User: The target is a predicted nucleic acid-binding protein containing a PIN domain.

Target sequence: MLFIYLFEDNEDFSDICAAILGDIECGNRKGITSSITLLEILVKPKRDGNLAAVTDYKEVLTAFPNLDIVNVDQEIADIASTLRASYSIKTPDAIQIATSIKEGFTAFITNDHALKRIEEIEVIVLRDVME

Starting minibinder: SNVDVEKLTEEEADRLARELADKIREYRARGVENLSDEEKKDHARAYTIFMLIAMKQMMDEGKGDRFFAIKDN

Every structure and outcome here comes from a model's prediction, not from an experiment.

What happens on changing the binder's glutamate 6 to methionine, threonine 48 to isoleucine and aspartate 65 to glycine?

Expert: Predicted affinity is higher, making this the reference. Met6 meets target Phe13, and Ile48, in helix 2, adds target Gly22 to its contacts with Ala18 and Leu21. Gly65 removes a loop charge beside target Asp112, plausibly easing repulsion, though no change is tested alone.

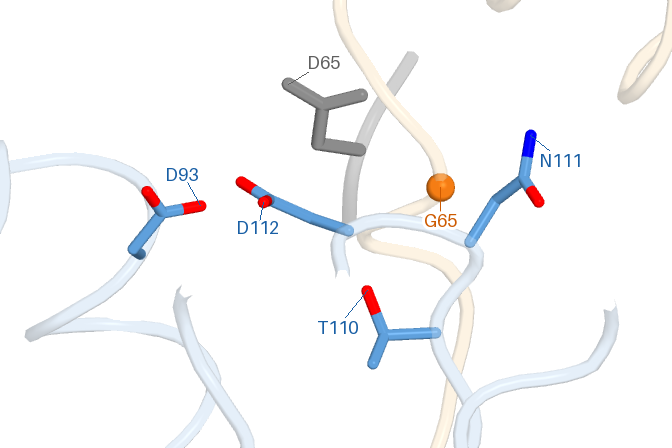
Aspartate 65 to glycine near target Thr110 and Asp112, with the old side chain gray, the new orange and target residues blue. Each close-up shows one of several predicted models, with close polar atoms joined by dashes; the text follows the consensus of the predictions, so the two can differ.

User: Next, isoleucine 48 to valine and lysine 63 to tyrosine?

Expert: This ranks higher and becomes the reference. Val48 gives up target Gly22. In the loop, Lys63 only grazed target Glu40, whereas Tyr63 rests against Glu40 and Val43, which may explain the gain.

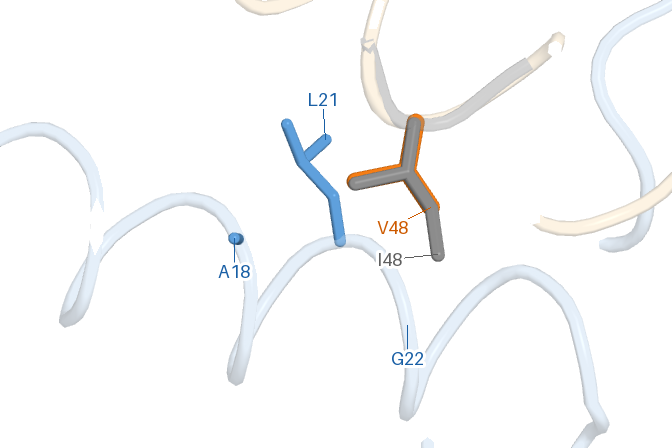
Isoleucine 48 to valine beside target Ala18, Leu21 and Gly22.

User: Alanine 17 to methionine, tyrosine 47 to methionine and tyrosine 63 to serine?

Expert: The ranking is about level, so the reference stays. Met47 loses target Pro65 and a hydrogen bond to the Ala63 backbone. Met17 reaches target Tyr57, while Ser63 trades target Val43 for a hydrogen bond to Glu40. Gains and losses may cancel.

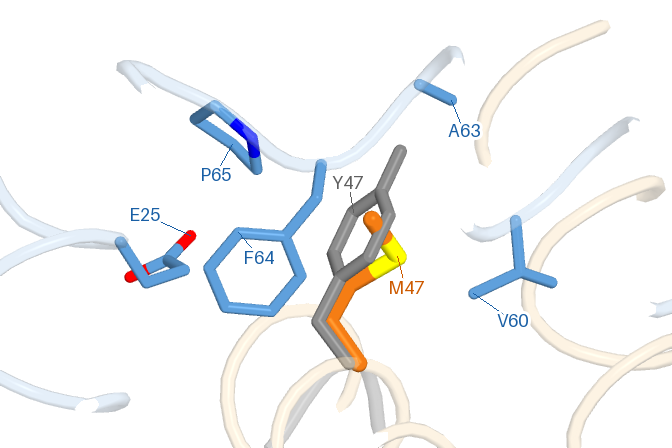
Tyrosine 47 to methionine near target Val60, Phe64 and Pro65.

User: Glutamate 10 to leucine, methionine 55 to leucine and methionine 58 to alanine?

Expert: Predicted affinity is lower. Leu10, in helix 1, cannot keep the salt bridge to target Lys44. In helix 2, Leu55 loses its packing against target Cys17, and the short Ala58 no longer reaches target Thr37.

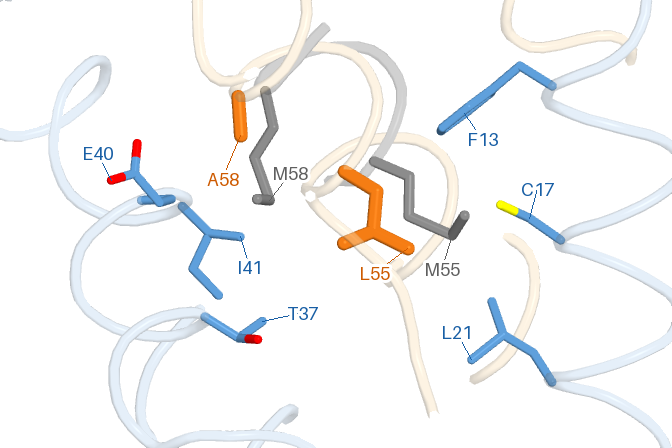
Methionine 58 to alanine and methionine 55 to leucine near target Cys17, Thr37 and Ile41.

User: Glutamine 57 to aspartate, glutamate 61 to isoleucine and phenylalanine 67 to leucine?

Expert: The design ranks far lower, and the binder shifts position. Asp57 pairs with target Arg47 but gives up hydrogen bonds to Tyr57 and the Ile41 backbone. Ile61 loses its own bridge to that arginine, and Leu67 loses target Phe13.

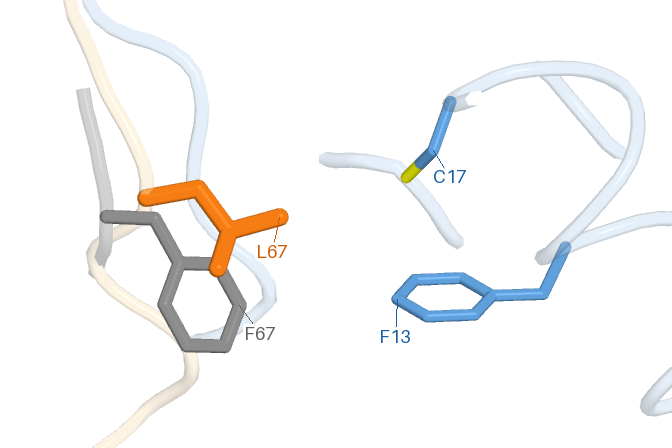
Phenylalanine 67 to leucine near target Phe13 and Cys17.

User: What about lysine 40 to arginine and methionine 58 to leucine?

Expert: Predicted affinity is much lower. Neither residue at binder position 40 holds a steady target contact. Leu58 keeps target Glu40 and Ile41 but loses Thr37, and binder Asp14 loses its bridge to target Lys44. These contacts hardly explain so large a drop.

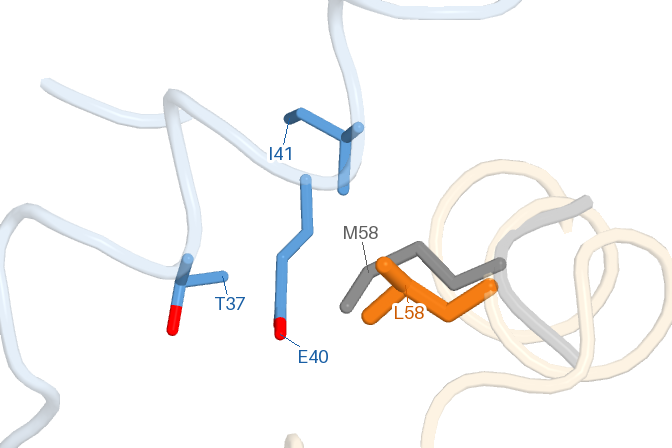
Methionine 58 to leucine beside target Thr37, Glu40 and Ile41.

User: Tyrosine 47 to tryptophan, methionine 58 to glutamine and phenylalanine 68 to leucine?

Expert: This step ranks far lower, with a shifted pose. Leu68 loses the target's Ile20 and Leu21, polar Gln58 leaves target Ile41, and the bulkier Trp47 leaves target Ala63 and Pro65. Disrupted hydrophobic packing is a plausible cause.

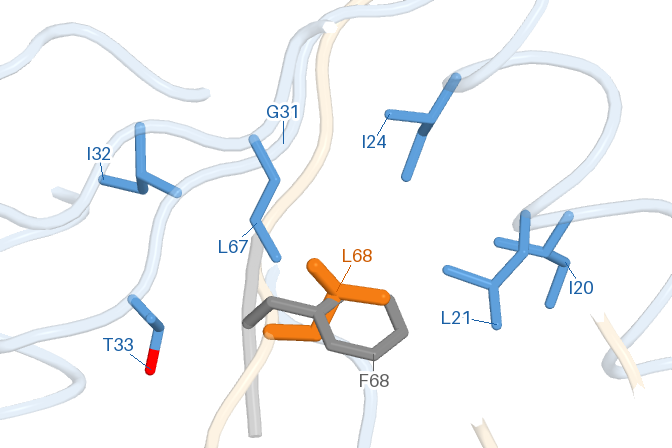
Phenylalanine 68 to leucine near target Ile20, Leu21 and Ile24.

User: Valine 48 to leucine, leucine 52 to tyrosine and arginine 66 to glutamate?

Expert: Predicted affinity is far lower, and the binder moves. Arg66 formed salt bridges from the loop to target Glu40 and Asp93; Glu66 instead faces Asp93 and Asp112, probably with repulsion. Leu48 and Tyr52 both lose target Ala18.

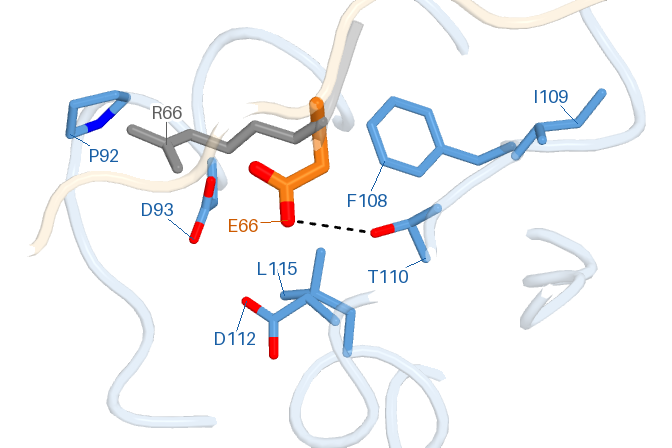
Arginine 66 to glutamate near target Asp93 and Asp112.

User: Glutamine 57 to arginine, tyrosine 63 to serine and aspartate 72 to lysine?

Expert: It ranks lower. Arg57 still hydrogen-bonds to target Tyr57 but loses Ile41 and Lys44, whose positive charge may disfavor it. Ser63 loses target Val43, and Lys72, on the strand, swaps a bridge to target Arg29 for one to Glu122.

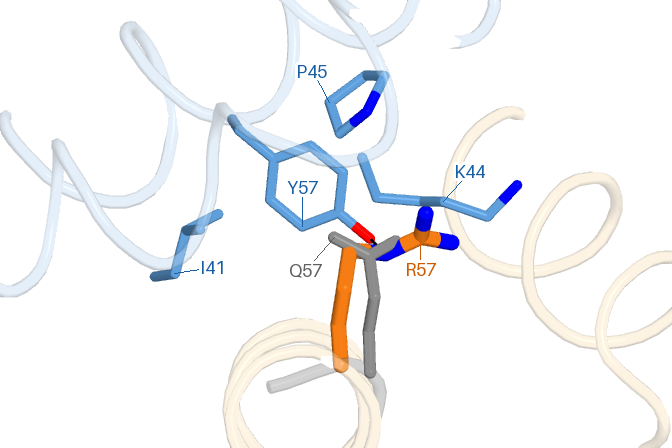
Glutamine 57 to arginine near target Ile41, Lys44 and Tyr57.

User: Glutamate 10 to glutamine, alanine 17 to histidine and phenylalanine 67 to arginine?

Expert: Predicted affinity is much lower, and the pose changes. Neutral Gln10 loses the bridge to target Lys44, as does binder Asp14. Arg67 finds no steady contact where phenylalanine met target Phe13. His17 gains a hydrogen bond to target Tyr57, apparently too little to compensate.

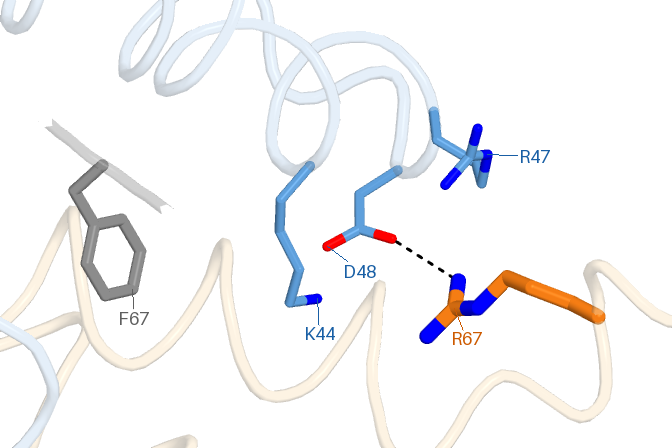
Phenylalanine 67 to arginine, with the old binder laid onto the new pose and target Lys44, Arg47 and Asp48 drawn.

User: Phenylalanine 67 to tyrosine, alanine 69 to isoleucine and lysine 71 to glutamate?

Expert: The result ranks lower. Tyr67 leaves target Phe13 and hydrogen-bonds to Asp93. On the strand, Ile69 adds packing on target Ile32 and Ser100, while Glu71 stops packing against target Lys30. Both keep their backbone hydrogen bonds, and the culprit is unclear.

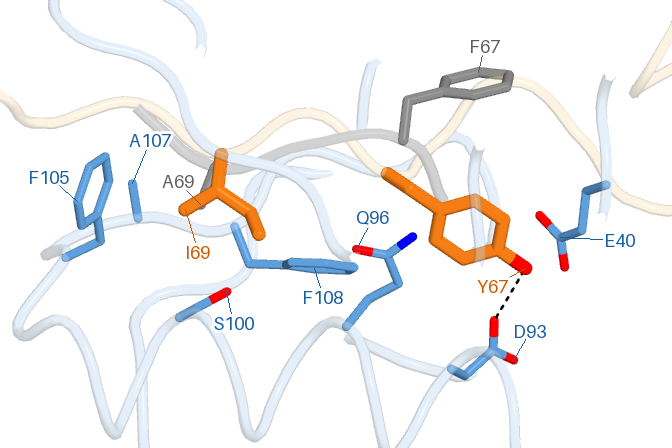
Phenylalanine 67 to tyrosine and alanine 69 to isoleucine near target Asp93, Ser100 and Phe108.

User: Methionine 6 to leucine, valine 48 to threonine and glutamine 57 to leucine?

Expert: Predicted affinity is far lower. Leu6 packs on target Leu6 and Phe13, and Thr48 keeps valine's contacts, though it is more polar. Leu57 still touches target Lys44 and Tyr57 but cannot form glutamine's hydrogen bonds, a likely cost.

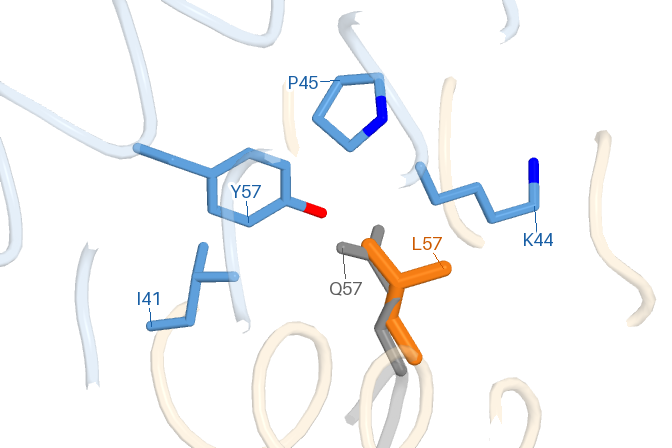
Glutamine 57 to leucine near target Ile41, Lys44 and Tyr57.

User: Alanine 44 to isoleucine, tyrosine 63 to phenylalanine and phenylalanine 67 to tyrosine?

Expert: This ranks lower. Ile44 and Phe63 keep their predecessors' partners. Tyr67 again leaves target Phe13, now for Thr110 and Asn111, and binder Tyr47 loses target Ala63 and Pro65. Either loss could matter.

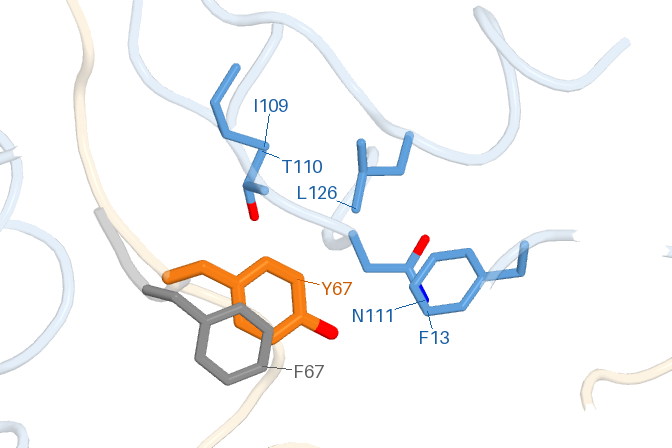
Phenylalanine 67 to tyrosine near target Phe13, Thr110 and Asn111.

User: Arginine 45 to asparagine and valine 48 to isoleucine?

Expert: Predicted affinity is essentially unchanged, and the reference stands. Binder position 45 has no steady target contact either way. Ile48 regains target Gly22, but valine and isoleucine, both hydrophobic and branched, seem to serve similarly.

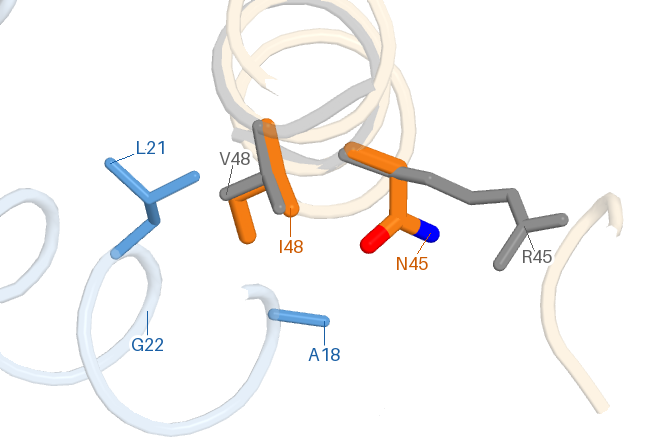
Valine 48 to isoleucine and arginine 45 to asparagine, with target Ala18, Leu21 and Gly22.

User: Histidine 43 to leucine, arginine 45 to asparagine and methionine 58 to leucine?

Expert: The design ranks higher and becomes the reference. Binder positions 43 and 45, in helix 2, make no steady target contact before or after. Leu58 again loses target Thr37, binder Gln57 adds packing on target Ile41, and binder Phe68 trades target Ile20 and Ile109 for Thr33. The contacts leave the gain unexplained, but Leu58's effect seems to depend on its company.

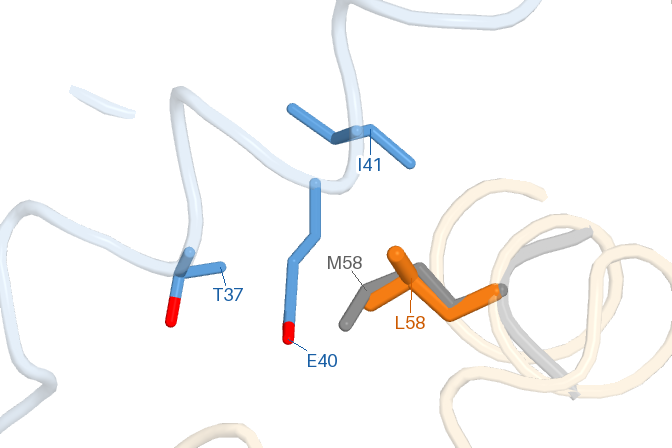
Methionine 58 to leucine near target Thr37, Glu40 and Ile41.

User: Alanine 54 to arginine, methionine 55 to asparagine and alanine 69 to tryptophan?

Expert: Predicted affinity is much lower, although Trp69 adds broad contact around target Gln96, Ser100 and Phe108. Asn55 loses target Cys17. Arg54 hydrogen-bonds to the target's Ile41 backbone while binder Gln57 loses that bond, suggesting the long side chain crowds its neighbor.

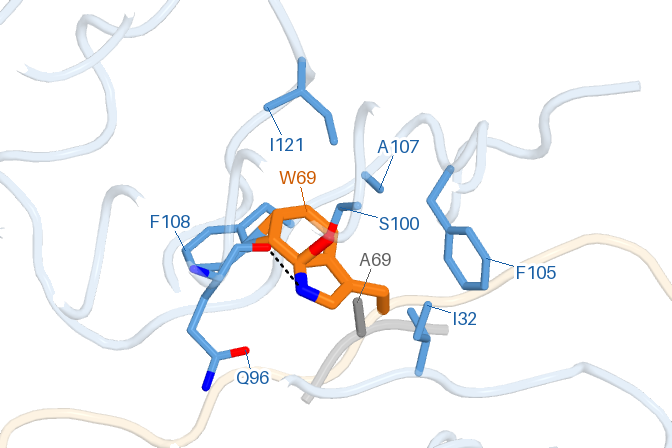
Alanine 69 to tryptophan near target Gln96, Ser100 and Phe108.

User: Which design is best overall, and what does this target want?

Expert: The reference that introduced Leu43, Asn45 and Leu58 is best. It also carries Met6, Val48, Tyr63 and Gly65, ranks far higher than the start and has a confidently predicted interface.

Its sequence: SNVDVMKLTEEEADRLARELADKIREYRARGVENLSDEEKKDLANAYVIFMLIAMKQLMDEGYGGRFFAIKDN

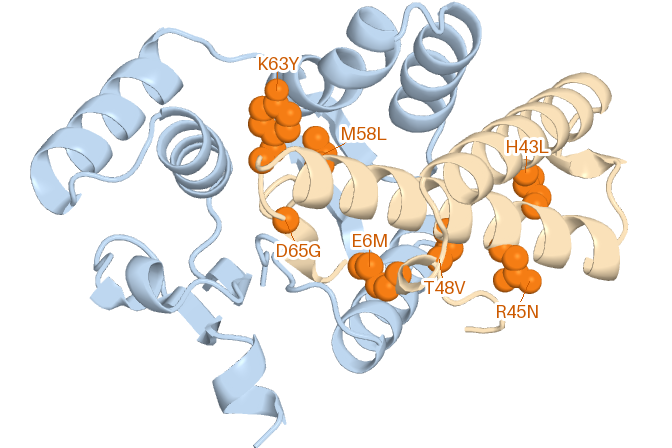
The final complex, with the target pale blue, the binder pale orange and side chains that differ from the start as orange spheres.

The predictions favor a hydrophobic face on binder helix 2: Tyr47, Phe50 and Met51 around target Val60 and Phe64, valine or isoleucine at 48 against target Ala18 and Leu21, and Leu52 and Met55 on target Cys17. Beside target Ile41, they favor a small Ala54, a hydrogen-bonding Gln57, and leucine or methionine at 58.

Complementary charges surround this face. Binder Glu10 and Asp14 pair with target Lys44, binder Glu61 with target Arg47, and binder Arg66 with target Glu40 and Asp93. The favored loop has an uncharged position 65 and phenylalanines at 67 and 68, leading into a strand that pairs with the target's backbone at Lys30 and Ile32.

Since changes came in groups, the cautions are inferences: avoid acids at binder positions 65 and 66, removing the charge at 10, replacing Gln57 or Phe67, and adding bulk at 54 or 69.